# A nanobody against a helical site on a coiled coil protein

A valine set among glutamates and an aspartate distinguishes this site on the coiled coil domain-containing protein from Candidatus Moduliflexota. Small alanines lie beside it, followed by a helical stretch rich in arginine.

Target sequence: MRREDKMQRERDNLEGKIASAKDKYVEKRQAEIDKWNTELEELDVKIAAAGVDAKARLAHEEHVRGLRQKRDEAKAKLSEIRSAGDDKWEDLKDGMENVWTSIKDGFEKIKAKF

Starting nanobody: QVQLVESGGGLVQAGGSLRLSCAASGFTYSFGSPRWYRQAPGKEREWVAAITKTGLKTYYADSVKGRFTISRDNAKNTVYLQMNSLKPEDTAVYYCNVLGPPEGEPEQWYWGQGTQVTVSA

Co-folded model of the target and the binder:
């Protein structure tokens, strides 16, 4: 086997491992976003079906709107990671933790009311 | 400017069918979380049906389940409510309600003007 062919094979393997790690991270976080999208829509249904007065309903809808804003921030961060080069995507991971924590906390607060 | 326009309401005999449409304009992409409400005279507005942004899941109030079908056509930015086996109790003004923004703005809820459905015995 030529030295050039061996080096090309090793470079291709490393690139595959890095892309696989990023792909797995993105896949996991995307699945969490998809679950939140489902939960947000279920919350909208619960609020709509609850038969509470208009003031209470509007307050609940405002809480869910805040969760949607945070979900959109999470989507934007994940899109940044998905677009990032393999040498930079792990640095972008650090910005995700605060966003994820904020969303999880918000869901627990609103779910407790239903 | 965002605008929602309902259409397809009218007078129909019990047992009949109507198809409501809600056309959305002014969004820079597909709107999310579409749903239908209705309000009969002297009553609180009540939720009727909802469909997910993807269209893969639908939800219905017990009073309409099995008779009404919500659907969406994202290419036309339109949501539909097929109403079959109509009853006098379905008489109401029907409103569509959608979540969305113009691109780059916060999401908020939008309401249409309503369309009257009257079901005679």
């Amino acid at each position: 086997m030529r030295r050039e062919d061996k080096m090309q094979r090793e470079r291709d393997n490393l690139e595959g491992k890095i892309a696989s790690a990023k792909d797995k991270y993105v896949e996991k976080r995307q699945a969490e976003i998809d679950k939140w999208n489902t939960e947000l829509e279920e919350l909208d249904v619960k609020i709509a079906a609850a038969g509470v007065d208009a003031k209470a309903r509007l307050a609940h809808e405002e809480h869910v709107r805040g969760l949607r804003q945070k979900r959109d921030e999470a989507k934007a961060k994940l899109s940044e990671i998905r677009s990032a080069g393999d040498d930079k995507w792990e640095d972008l991971k650090d910005g995700m933790e605060n966003v994820w924590t904020s969303i999880k906390d918000g869901f627990e607060k609103i779910k407790a009311k239903f | 400017q965002v605008q929602l326009v309902e259409s397809g309401g009218g007078l129909v005999q019990a047992g009949g069918s109507l198809r409501l449409s809600c056309a959305a304009s002014g969004f820079t992409y597909s709107f999310g979380s579409p749903r239908w409400y209705r309000q009969a005279p002297g009553k609180e507005r009540e939720w009727v049906a909802a469909i997910t942004k993807t269209g893969l899941k639908t939800y219905y109030a017990d009073s309409v389940k099995g008779r009404f079908t919500i659907s969406r056509d994202n290419a036309k930015n339109t949501v539909y409510l097929q109403m079959n086996s109509l009853k006098p109790e379905d008489t109401a003004v029907y409103y569509c309600n959608v979540l969305g923004p113009p691109e780059g703005e916060p999401e908020q809820w939008y309401w249409g003007q309503g369309t009257q459905v009257t079901v005679s015995a």

Numbering runs sequentially along each chain, without an antibody scheme. All structures and outcomes here are model predictions, plausible but untested by experiment. Each round alters the reference, the best design so far, and substitutions always refer to the nanobody.

## S33G/T52I/L99G/Q108R

The predicted effect of S33G/T52I/L99G/Q108R on binding is negative. Originally S33 grazes the target, T52 rests against target E41, L99 lies against target R68, and Q108 has no lasting contact. The variant cannot be placed reliably. Removing the leucine side chain may cost packing, but the causes are inseparable.

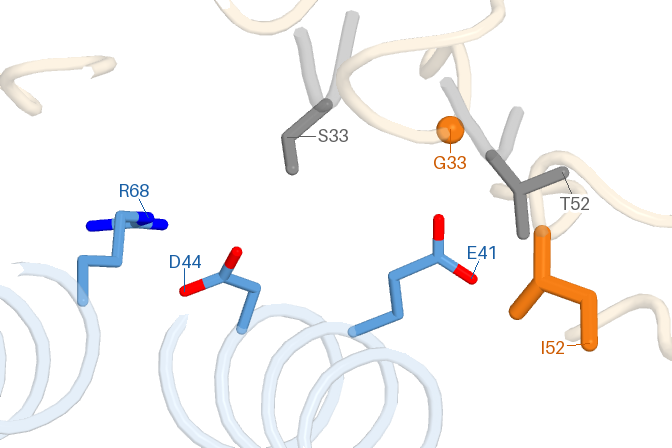
S33G and T52I near target E41, D44 and R68, with old side chains gray, new ones orange and target residues blue. Dashes in these pictures mark polar contacts in a single prediction; the text follows the consensus of the predictions, so the two can differ.

## S33Q/K53A/T54I/L56G

For modelled binding, S33Q/K53A/T54I/L56G is beneficial, and the variant becomes the reference. Q33 now packs against target E41. Where T54 had no stable partner, I54 covers target N37 and E41 and hydrogen-bonds to E41 through its backbone. A53 retains the backbone bond that K53 made to E41, while position 56 stays uninvolved. Fuller enclosure of the glutamate's aliphatic stem plausibly explains the gain.

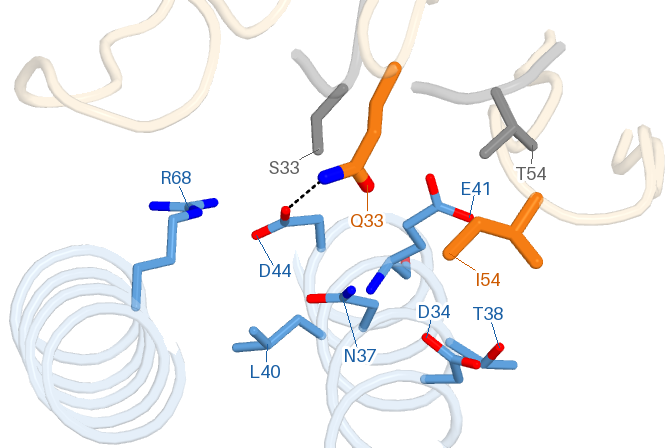
S33Q and T54I with target N37, E41, D44 and their neighbors.

## R35M/I54K/L99D/E107D

Looking at R35M/I54K/L99D/E107D, the predicted binding verdict is strongly unfavorable. No dependable pose emerges. In the reference, R35 bonds to the backbone of target D44, I54 covers target N37 and E41, L99 meets target R68, and E107 forms salt bridges with target R68 and R71. Methionine lacks arginine's hydrogen-bond donors, and two hydrophobic contacts acquire charges, so several losses may combine.

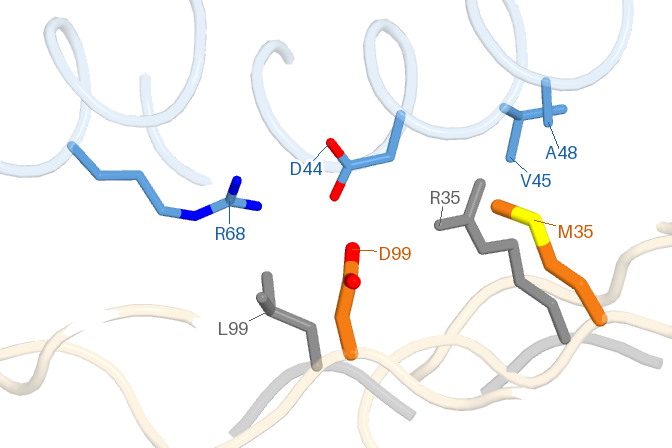
R35M and L99D with target D44, V45, A48 and R68.

## Q33T/P101S

The computed effect of Q33T/P101S on binding is neutral, and the reference stands. The shorter threonine trades packing on target E41 for packing on target D44, apparently an even exchange. Neither residue at 101 engages the target consistently.

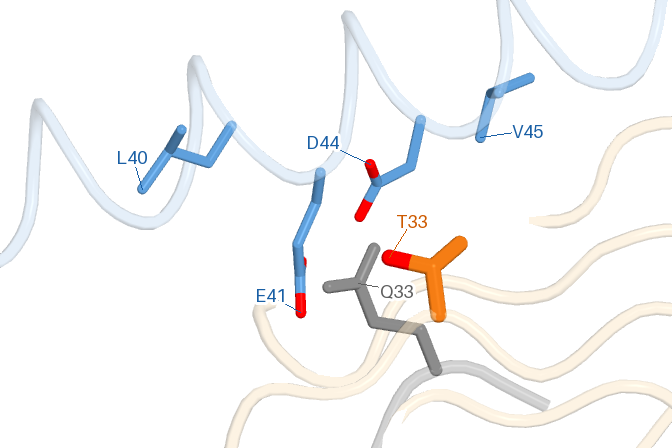
Q33T with target L40, E41, D44 and V45.

## I54L/L99F

For predicted binding, I54L/L99F is highly detrimental. The model finds no convincing arrangement, although both positions remain hydrophobic. Shape may therefore matter: leucine branches differently from the isoleucine against target N37 and E41, and phenylalanine is bulkier than the leucine against target R68.

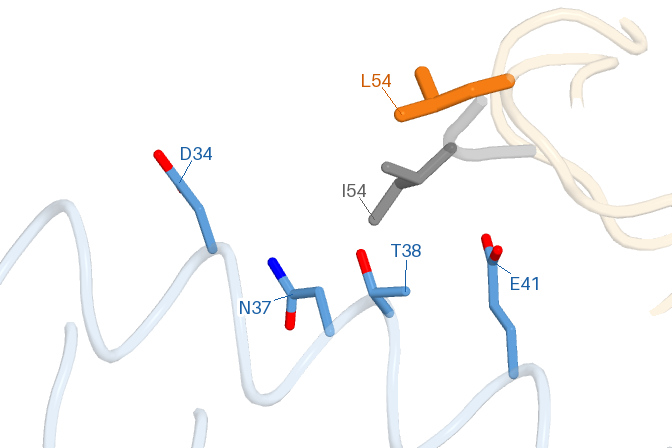
I54L with target D34, N37, T38 and E41.

## I54N/E103W

With I54N/E103W, the modelled binding verdict is decidedly unfavorable, and the pose is uncertain. E103 has no steady partner in this reference, whereas I54 packs on target N37 and E41. A polar amide may replace that packing poorly, though the added tryptophan could also interfere.

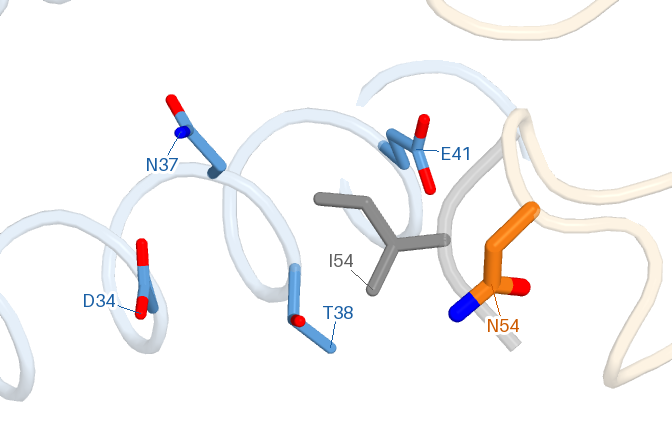
I54N, laid onto the reference pose, with target D34, N37, T38 and E41.

## Q33T/E107S

The expected effect of Q33T/E107S on binding is strongly positive, and both substitutions are carried forward. T33 leaves target E41 to pack against and hydrogen-bond with target D44, whose carboxylate suits a hydroxyl partner. S107 gives up the salt bridges to target R68 and R71 and makes a backbone hydrogen bond to target R65. Since Q33T was neutral alongside P101S, the gain probably depends on E107S, alone or together with the threonine. The smaller side chain may let CDR3 settle more closely.

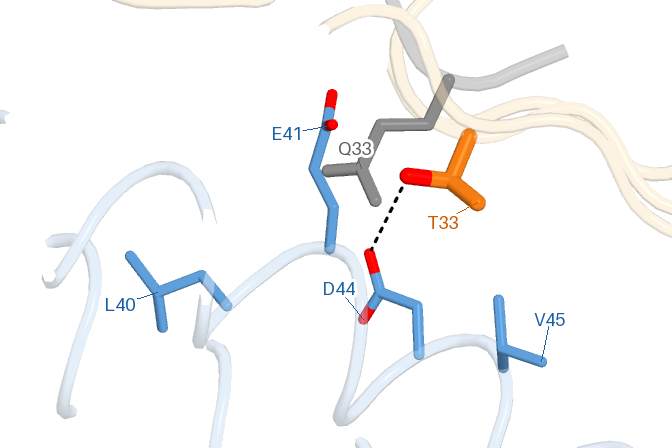
Q33T with target L40, E41, D44 and V45.

## K57I/Y59P

For computed binding, K57I/Y59P is severely detrimental, leaving no credible pose. The reference pairs K57 with target E42 and lays Y59 over target V45. Isoleucine cannot form that salt bridge, while proline removes the aromatic cover and may distort the strand.

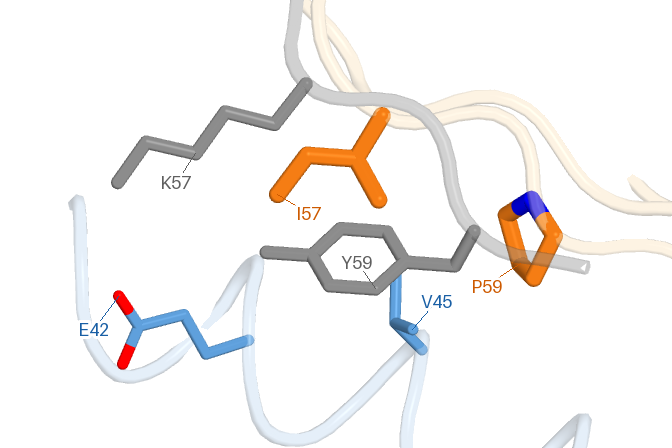
Y59P and K57I with target E42 and V45.

## T33W/T52R

Looking at T33W/T52R, the predicted verdict on binding is very unfavorable. The variant has no well-defined placement. The two threonines fit against target D44 and E41 respectively, and much larger residues probably crowd the helix, even though arginine complements its charge.

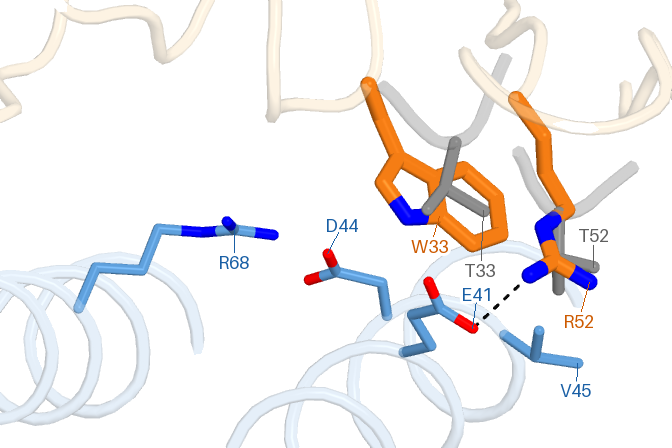
T33W and T52R with target E41, D44, V45 and R68.

## T28A/F31I/L99P/W109L

The modelled effect of T28A/F31I/L99P/W109L on binding is sharply negative. Positions 28 and 31 stay out of contact. P99 loses the leucine's packing on target R68 and only brushes target D44. W109 spanned target D44 and E61, but L109 reaches only E61. The nanobody shifts, and its R35 loses the bond to the D44 backbone, suggesting that the larger CDR3 side chains help seat it.

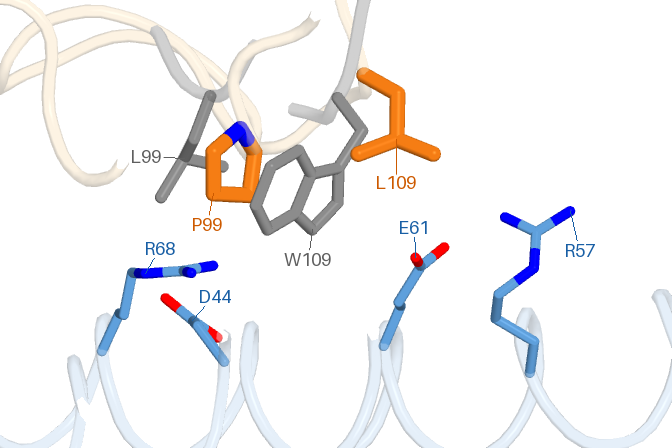
W109L and L99P with target D44, R57, E61 and R68.

## A53D/G104E

For predicted binding, A53D/G104E is markedly detrimental. D53 keeps the backbone bond to target E41 but brings a negative charge beside it. E104 loses the glycine's faint contact with target D72, the pose moves, and the salt bridge from nanobody E103 to target K75 disappears. Repulsion from acidic target residues is a reasonable explanation at either position.

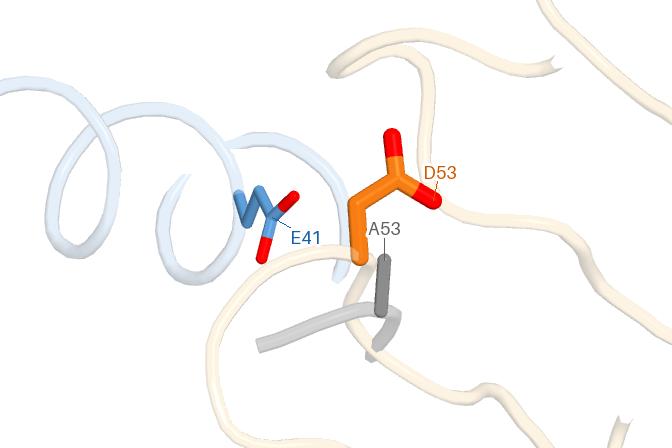
A53D with target E41.

## A50P/Y59L

For A50P/Y59L, the computed binding verdict is heavily unfavorable, with no trustworthy pose. In the reference, A50 skims target V45 and Y59 packs against it. Leucine may cover the valine less well than an aromatic ring, and proline may disrupt the strand.

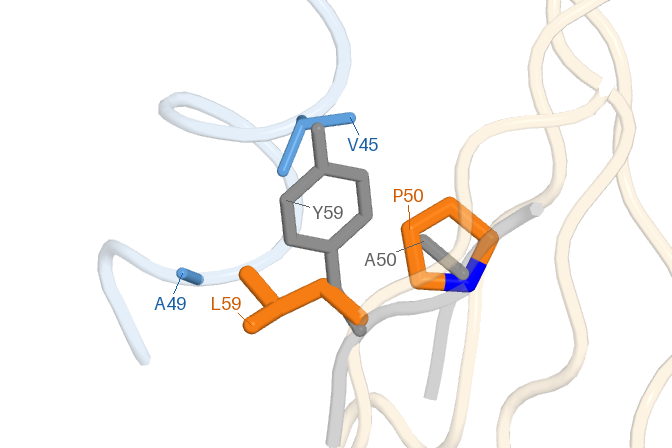
Y59L and A50P with target V45 and A49.

## P34A/W109L

The predicted effect of P34A/W109L on binding is strongly negative. Position 34 is out of contact before and after, but L109 loses the tryptophan's packing on target D44 and E61. Nanobody R35 also loses its salt bridge to E61. New contacts from T33 to target E41 and from S107 to target R68 apparently cannot make up for the missing indole.

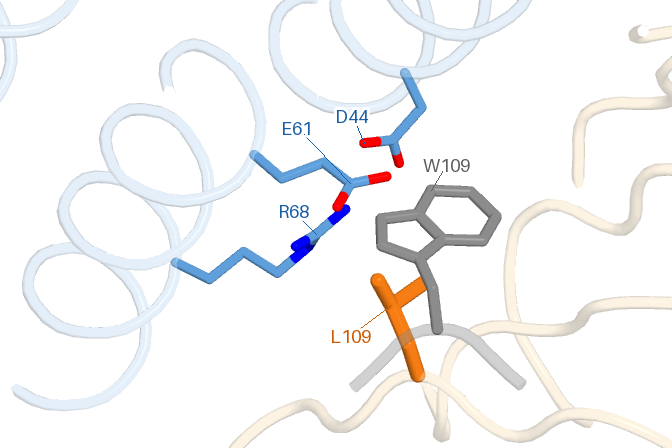
W109L with target D44, E61 and R68.

## S30N/L99I

For modelled binding, S30N/L99I is very detrimental. Position 30 remains uninvolved, and I99 still packs against target R68, yet nearby contacts reorganize. Nanobody R35 exchanges its bond to the backbone of target D44 and its packing on target A48 for packing and a salt bridge with D44. T33 stops packing on D44. Isoleucine's branch near the backbone may disturb this cluster, although the direct contacts do not establish why.

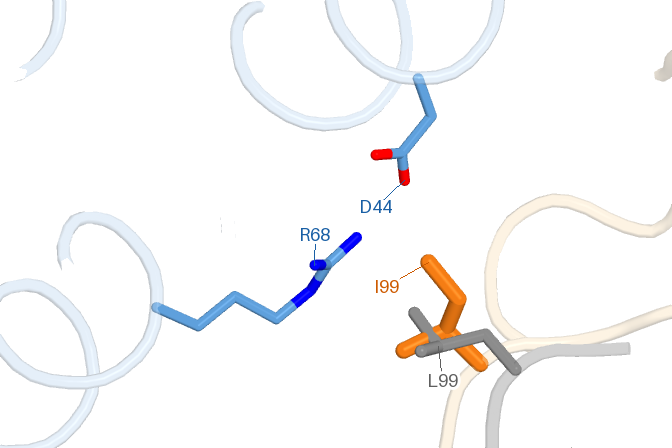
L99I with target D44 and R68.

## T33A/R35D/E103N/W109R

With T33A/R35D/E103N/W109R, the expected binding verdict is deeply unfavorable. The model cannot position this variant with confidence. T33, R35 and W109 all engage target D44 in the reference, and E103 pairs with target K75. Besides stripping those side chains, the changes put an aspartate where arginine met target E61, which likely causes repulsion.

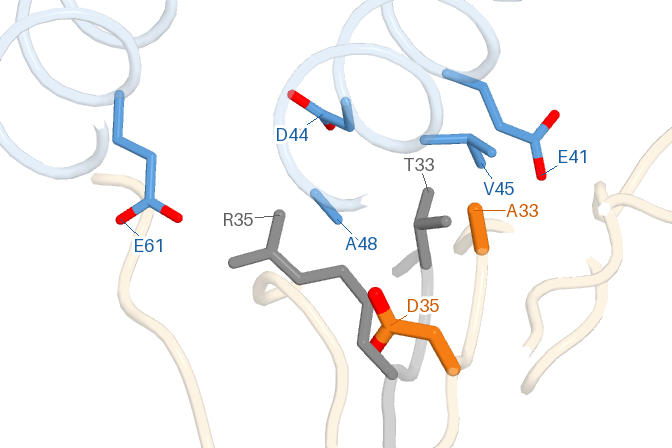
R35D and T33A with target E41, D44, V45, A48 and E61.

## P34A/E105R

The computed effect of P34A/E105R on binding is positive, and the variant becomes the reference. A34 makes no lasting contact, R105 just reaches target D72 where E105 had no partner, and nanobody A50 now packs on target V45. Reversing the charge near D72 may help, but these contacts explain the gain only partly. That P34A is tolerated here points to W109L as the liability in their earlier pairing.

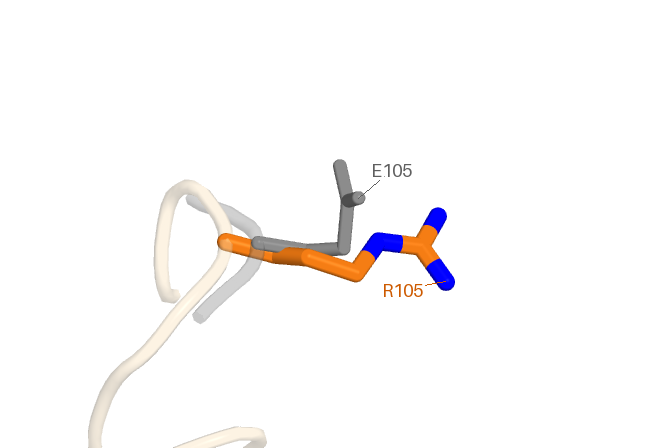
E105R, with no target residue close enough to be drawn.

## The resulting design

The best design overall carries S33T/P34A/K53A/T54I/L56G/E105R/E107S. It has a confidently modelled interface and is predicted to bind far better than the start.

Final nanobody: QVQLVESGGGLVQAGGSLRLSCAASGFTYSFGTARWYRQAPGKEREWVAAITAIGGKTYYADSVKGRFTISRDNAKNTVYLQMNSLKPEDTAVYYCNVLGPPEGRPSQWYWGQGTQVTVSA

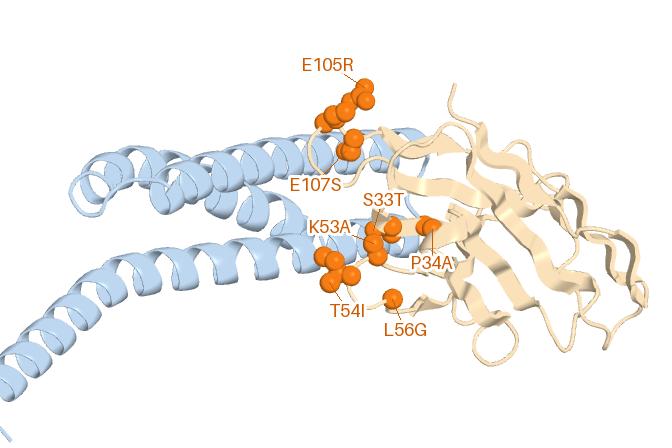
The final complex, with the target pale blue, the nanobody pale orange and side chains that differ from the start as orange spheres.

## What the target asks of a binder

The predictions favor surrounding target D44 with a small hydroxyl at nanobody position 33, arginine at 35 and tryptophan at 109, the last two also engaging target E61. Target E41 suits compact T52 and A53 together with I54, combining packing with backbone hydrogen bonds. The hydrophobic patch of target V45, A48 and A49 is covered by nanobody W47, A50 and Y59.

In CDR3, the predictions favor leucine at 99 against target R68, serine at 107 near target R65, and E103 opposite target K75. The backbones of P102 and G104 bond to target R71 and D72 respectively.

Because substitutions came in groups, individual preferences remain inferences. The models nevertheless argue against bulk at 33 and 52, acids at 35, 53 and 104, prolines at 50 and 59, a smaller residue at 109, and even conservative replacements of I54 or L99. A close fit appears to matter more here than any extra salt bridge.